# Recognition of a MazG domain by a nanobody

An arginine stood out on this largely helical site, a positive charge with acidic and aromatic side chains for neighbours. It belonged to the target, the NTP pyrophosphohydrolase MazG putative catalytic core domain-containing protein of Candidatus Woesebacteria bacterium. Every structure and binding effect described here was computed, not measured.

Target sequence: MNNLQQIWEKQKSFQKNFFDPENISEEERIKLTKEYILSVHRELGEILNVIPWKLHRANTKEYNKEHVQEEIIDTFKFLLNICILQGLTPESFEELFYKKSEIVEKRYADEMGENSKQLKLPFIENE

Starting nanobody: DVQLVESGGGLVQPGGSLRLSCAASESISSIDVMAWYRQGPGEQRELVAVIFGGGVTLNADSVKGRFTISRDNAKNMVYLLMSNLRPEDTAVYYCNRNGKEPWGQGTQVTVSS

Residues were numbered sequentially along each chain, not by an antibody scheme. Each design added substitutions to the baseline, the best nanobody up to that point.

## 1. V33I + N59Y

The binder's Val33, in CDR1, only grazed target Ser39 and Phe78, and its Asn59, in CDR2, grazed target Asn17 and Phe18. With these substitutions, binding was predicted to weaken greatly. Ile33 rested against target Phe78, but binder Asp32 lost its salt bridge to target Arg42, and binder Ala60 left target Phe18. Those losses may have outweighed the gain.

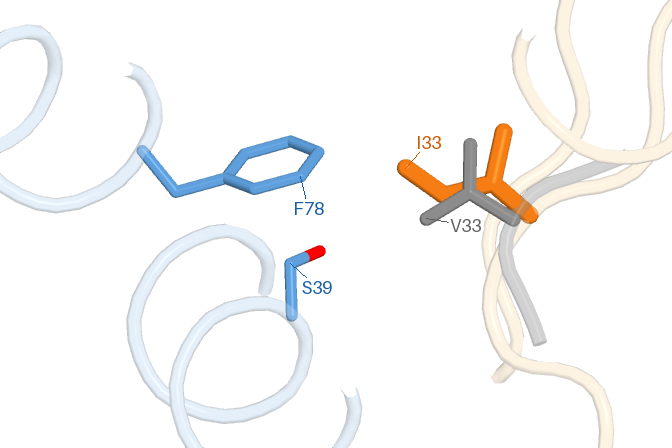
V33I beside target Ser39 and Phe78, with the old side chain gray, the new one orange and target residues blue. Throughout, dashed lines are the polar contacts of just the one model drawn; the description keeps to bonds found in a majority of the models.

## 2. I31V + G55D

Ile31 in CDR1 lay against target Arg42, while the backbone of Gly55 in CDR2 hydrogen-bonded to target Glu35. The design ranked far below the baseline in predicted binding. Val31 and binder Asn98 gained hydrogen bonds to target Arg42, but the binder's Asp32 salt bridge and position 55 backbone bond disappeared. An aspartate so near a glutamate plausibly suffered repulsion.

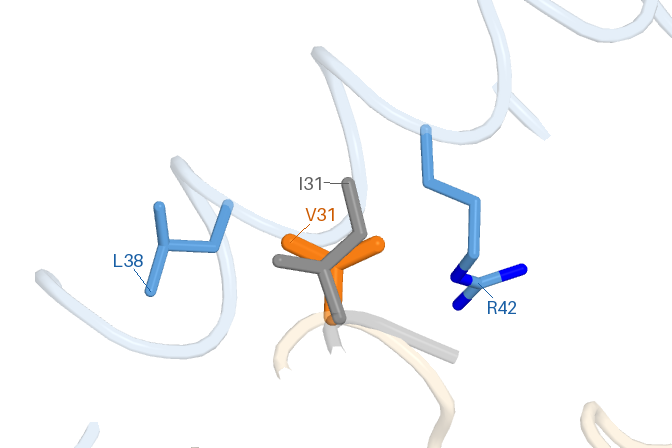
I31V with target Leu38 and Arg42.

## 3. F52P + G54L

In CDR2, Phe52 packed against target Glu35 and Tyr36, and the Gly54 backbone bonded to the same glutamate. After the substitutions, the nanobody was expected to bind much more loosely. It could not be placed reliably on the target. Losing the ring or restricting the loop's backbone could have been responsible.

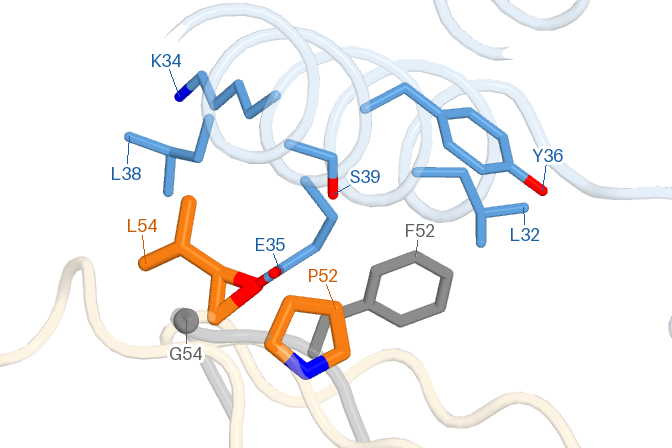
F52P + G54L near target Glu35, Tyr36 and Leu38.

## 4. G53D + V56T

Gly53 in CDR2 scarcely reached target Glu35, which binder Val56 held through packing and a backbone hydrogen bond. The computed consequence for complex formation was a large loss. No dependable pose emerged, so repulsion between the new aspartate and that glutamate remained a conjecture.

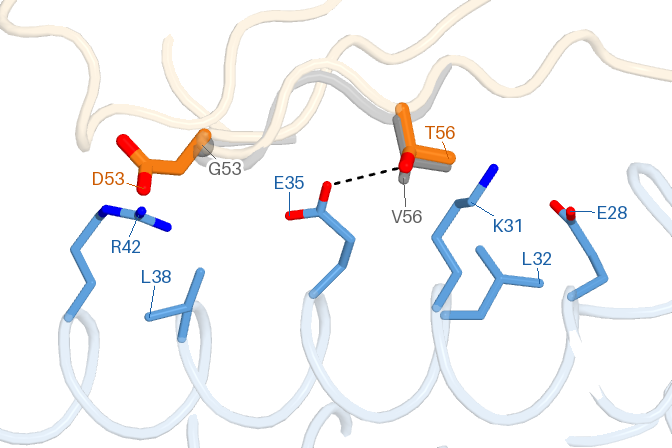
G53D + V56T near target Lys31, Leu32 and Glu35.

## 5. I31L + V33M

Both substitutions fell in CDR1, where Ile31 touched target Arg42 and Val33 brushed target Ser39 and Phe78. Association with the target was predicted to strengthen, and this design became the baseline.

Leu31 packed against target Leu38 and bonded through its backbone to target Arg42, while Met33 met target Phe78. Binder Asn98 replaced binder Asp32 as a partner of the arginine. That exchange had also occurred in design 2, and Phe78 packing in design 1, so the Leu38 contact or methionine's flexible fit seemed a likelier explanation. Neither substitution was tested alone.

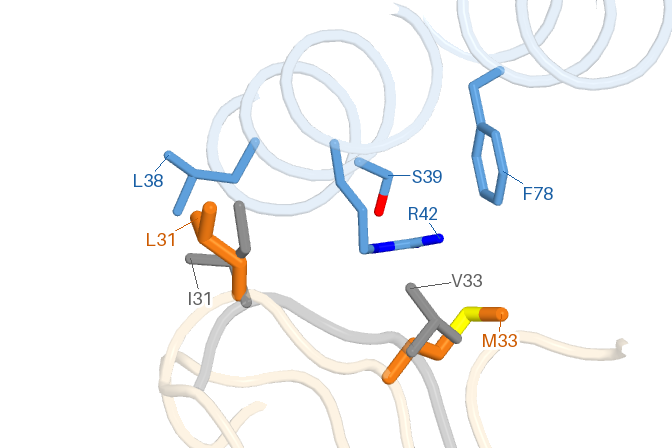
I31L + V33M with target Leu38, Ser39, Arg42 and Phe78.

## 6. D32N + V56L

Binder Asp32 now only skimmed target Arg42, and binder Val56 sat against target Leu32 and Glu35. The prediction placed this design far beneath the baseline. Asn32 bonded to target Ser39 and packed against target Leu38 and Arg42, while Leu56 added target Lys31. However, the binder lost its Leu31 packing and its Gly55 and Asn98 hydrogen bonds, perhaps a poor trade.

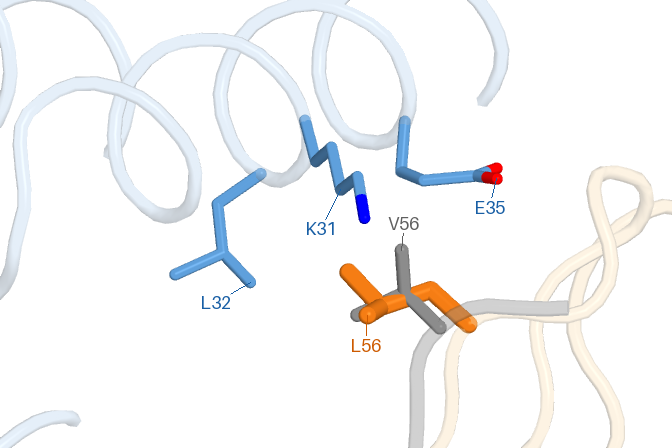
V56L with target Lys31, Leu32 and Glu35.

## 7. G53H + N98Q

Binder Gly53 lay at the fringe of target Glu35, and Asn98 in CDR3 touched and hydrogen-bonded to target Arg42. Modelled binding became much looser. His53 reached target Leu38, but Gln98 gave up the arginine, and binder Leu31 and Gly55 lost their backbone bonds. The added bulk may have displaced the loops.

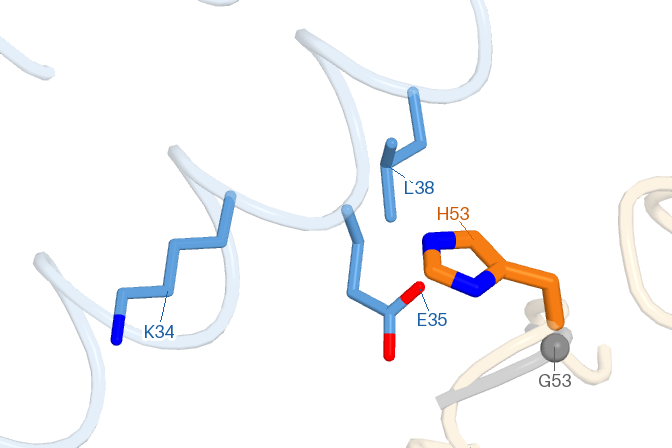
G53H with target Lys34, Glu35 and Leu38.

## 8. D32H + N59M

Neither binder residue was much engaged: Asp32 grazed target Arg42, and Asn59 grazed target Asn17 and Phe18. The predicted effect on complex formation was a gain, and both substitutions joined the baseline.

His32 hydrogen-bonded to the backbone and side chain of target Glu35 and packed against it and target Leu38 and Ser39. Target Arg42 exchanged its hydrogen bonds with binder Leu31 and Asn98 for bonds with binder Ser30 and a salt bridge with binder Glu26. Met59 stayed peripheral. A ring able both to pack and to hydrogen-bond plausibly suited this mixed surface, although its contribution was not isolated.

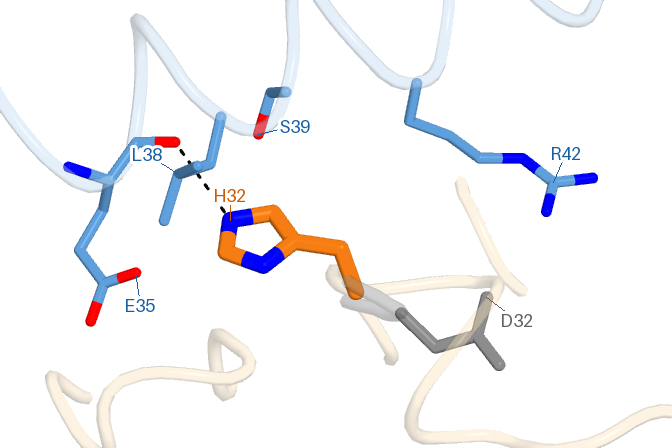
D32H with target Glu35, Leu38, Ser39 and Arg42.

## 9. S30K + G53Y

Ser30 in CDR1 held target Arg42 through both backbone and hydroxyl, whereas binder Gly53 hardly met target Glu35. Binding was expected to weaken sharply. Lys30 kept only the backbone bond, and Tyr53 added nothing. The binder's Glu26 salt bridge and its Gly54 and Gly55 bonds vanished, consistent with repulsion near the arginine, distortion of CDR2, or both.

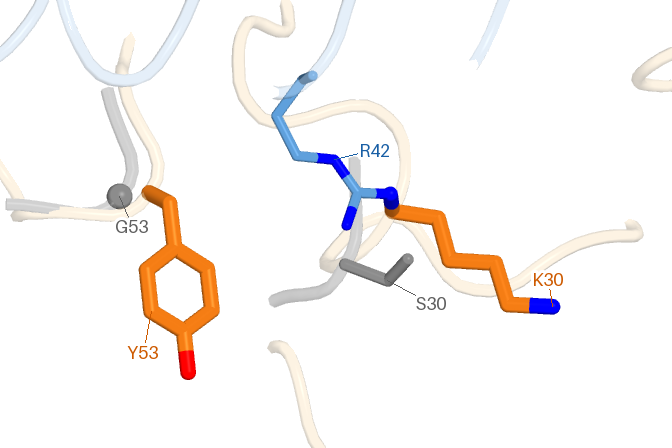
S30K + G53Y with target Arg42.

## 10. M33Q + V56H

Binder Met33 leaned on target Phe78, while binder Val56 touched target Lys31 and Glu35 and bonded to the latter through its backbone. The design ranked below the baseline in computed binding. Gln33 kept the packing and bonded to target Ser39, and His56 bonded to target Glu28. These gains apparently failed to offset the bonds lost from binder Ser30 to target Arg42 and from binder His32 to the target Glu35 side chain.

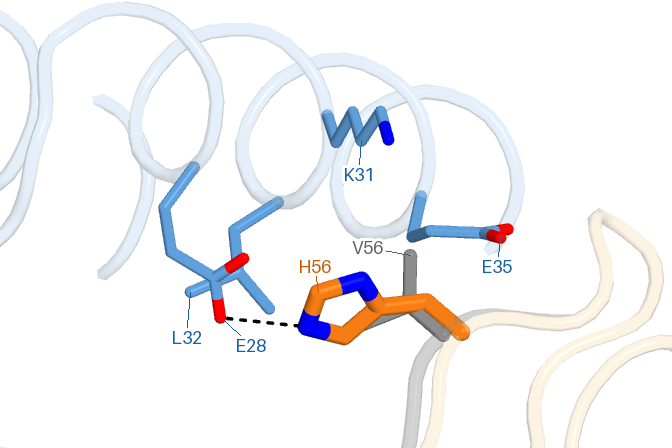
V56H with target Glu28, Lys31, Leu32 and Glu35.

## 11. E26Y + M59L

Glu26 in CDR1 formed a salt bridge with target Arg42, and binder Met59 brushed target Asn17 and Phe18. Afterwards, the nanobody was predicted to bind more loosely. Tyr26 found no lasting contact, Leu59 remained marginal, and binder Ser30 lost its side-chain bond. Removal of the charge pair was the likeliest cause.

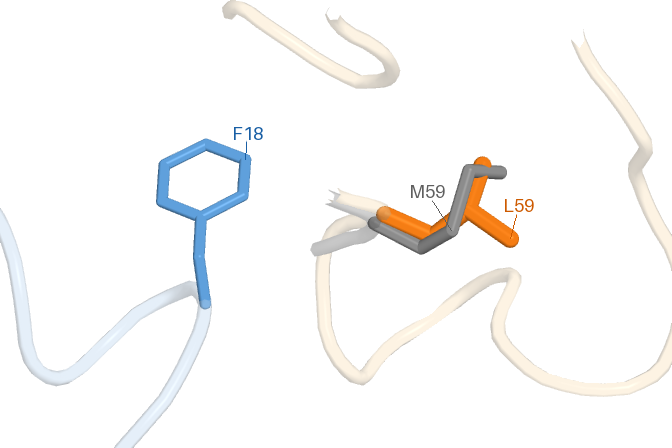
M59L with target Phe18.

## 12. F52V + N98M

Binder Phe52 covered target Leu32, Glu35 and Tyr36, and binder Asn98 now lay against target Phe78. For complex formation, the modelled result was a heavy loss. The pose was too uncertain to interpret, though valine was probably too small to replace the ring.

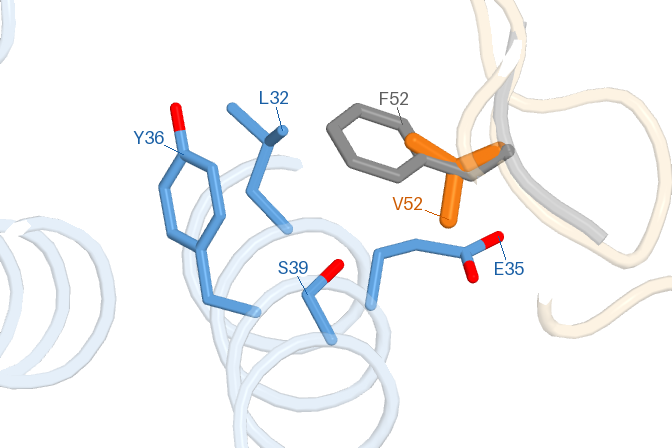
F52V, laid onto the earlier design's pose, with target Leu32, Glu35, Tyr36 and Ser39.

## 13. F52R + L58V

Binder Phe52 shared target Leu32 with Leu58 of CDR2, which also touched target Phe18 and Phe19. Association was predicted to weaken severely. No trustworthy pose was obtained, but adding a charge and shortening a side chain would plausibly have spoiled this largely hydrophobic patch.

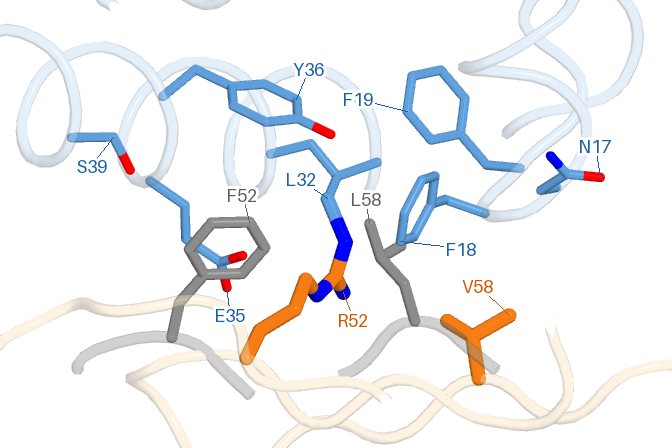
F52R + L58V near target Phe18, Phe19, Leu32, Glu35 and Tyr36.

## 14. H32L + G55K

Binder His32 and the backbone of binder Gly55 both hydrogen-bonded to target Glu35. Predicted affinity fell far below that of the baseline. Leu32 packed against target Leu38 and Arg42, Lys55 scarcely met the glutamate despite its opposite charge, and the binder's Glu26 salt bridge broke. Precise hydrogen bonds seemed to matter more here than nearby positive charge.

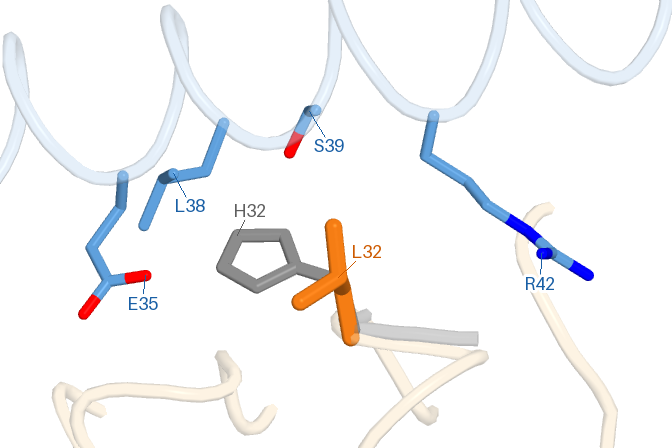
H32L with target Glu35, Leu38, Ser39 and Arg42.

## 15. G53K + V56F

Binder Gly53 skimmed target Glu35, while binder Val56 bonded to it and packed against it and target Lys31. The nanobody was expected to bind far less tightly. Lys53 found no stable partner, and Phe56 added target Leu32 but lost the backbone bond. Binder Phe52 left target Tyr36 and the binder's Glu26 salt bridge opened, suggesting that crowding had shifted the interface.

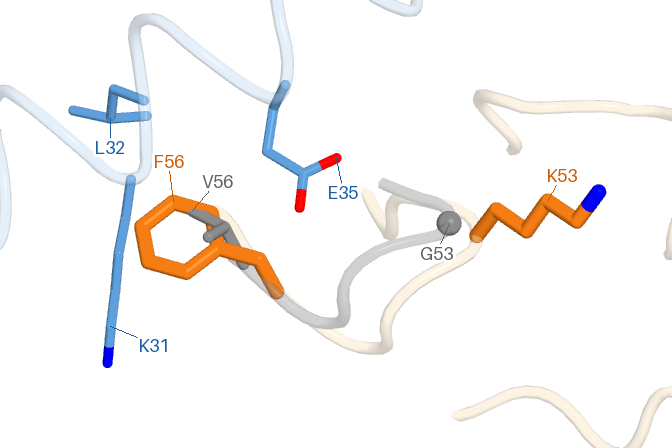
G53K + V56F with target Lys31, Leu32 and Glu35.

## 16. L58K + K100S

Binder Leu58 nestled among target Phe18, Phe19 and Leu32, and Lys100 in CDR3 formed salt bridges with target Glu43, Glu71 and Asp74. The computed consequence was a large loss of binding. Lys58 paired with target Glu28 but left target Phe19, and Ser100 merely grazed target Asp74. Binder Arg97 picked up target Glu43, probably too little compensation for the acidic cluster.

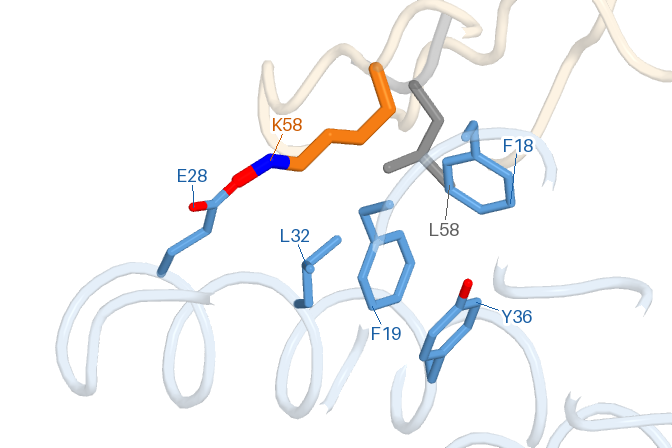
L58K with target Phe18, Phe19, Glu28, Leu32 and Tyr36.

## What the target wanted

Design 8 was the best overall. It carried I31L + D32H + V33M + N59M, had a confidently modelled interface, and was predicted to bind far better than the starting nanobody.

Final sequence: DVQLVESGGGLVQPGGSLRLSCAASESISSLHMMAWYRQGPGEQRELVAVIFGGGVTLMADSVKGRFTISRDNAKNMVYLLMSNLRPEDTAVYYCNRNGKEPWGQGTQVTVSS

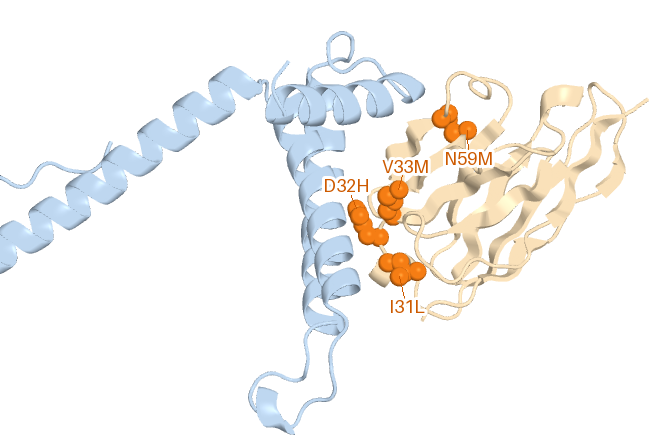
The final complex, with the target pale blue, the binder pale orange and the side chains changed from the start as orange spheres.

In CDR1, the predictions favored an acid at 26 and a small hydroxyl side chain at 30 for target Arg42, histidine at 32 for target Glu35, and methionine at 33 for target Phe78. In CDR2, they favored glycines at 53 to 55 and a compact valine at 56, presenting backbone to target Glu35. Binder Phe52 and Leu58, with framework Leu47 and Ala60, supplied hydrophobic cover for the target's aromatic patch. In CDR3, positive Arg97 met target Glu46, and Lys100 met the acidic cluster.

The predictions disfavored bulk or charge in the glycine turn, loss of the ring at 52, a shorter or charged residue at 58, and removal of the charges at 26 and 100. Because substitutions always came in pairs, each positional preference remained an inference.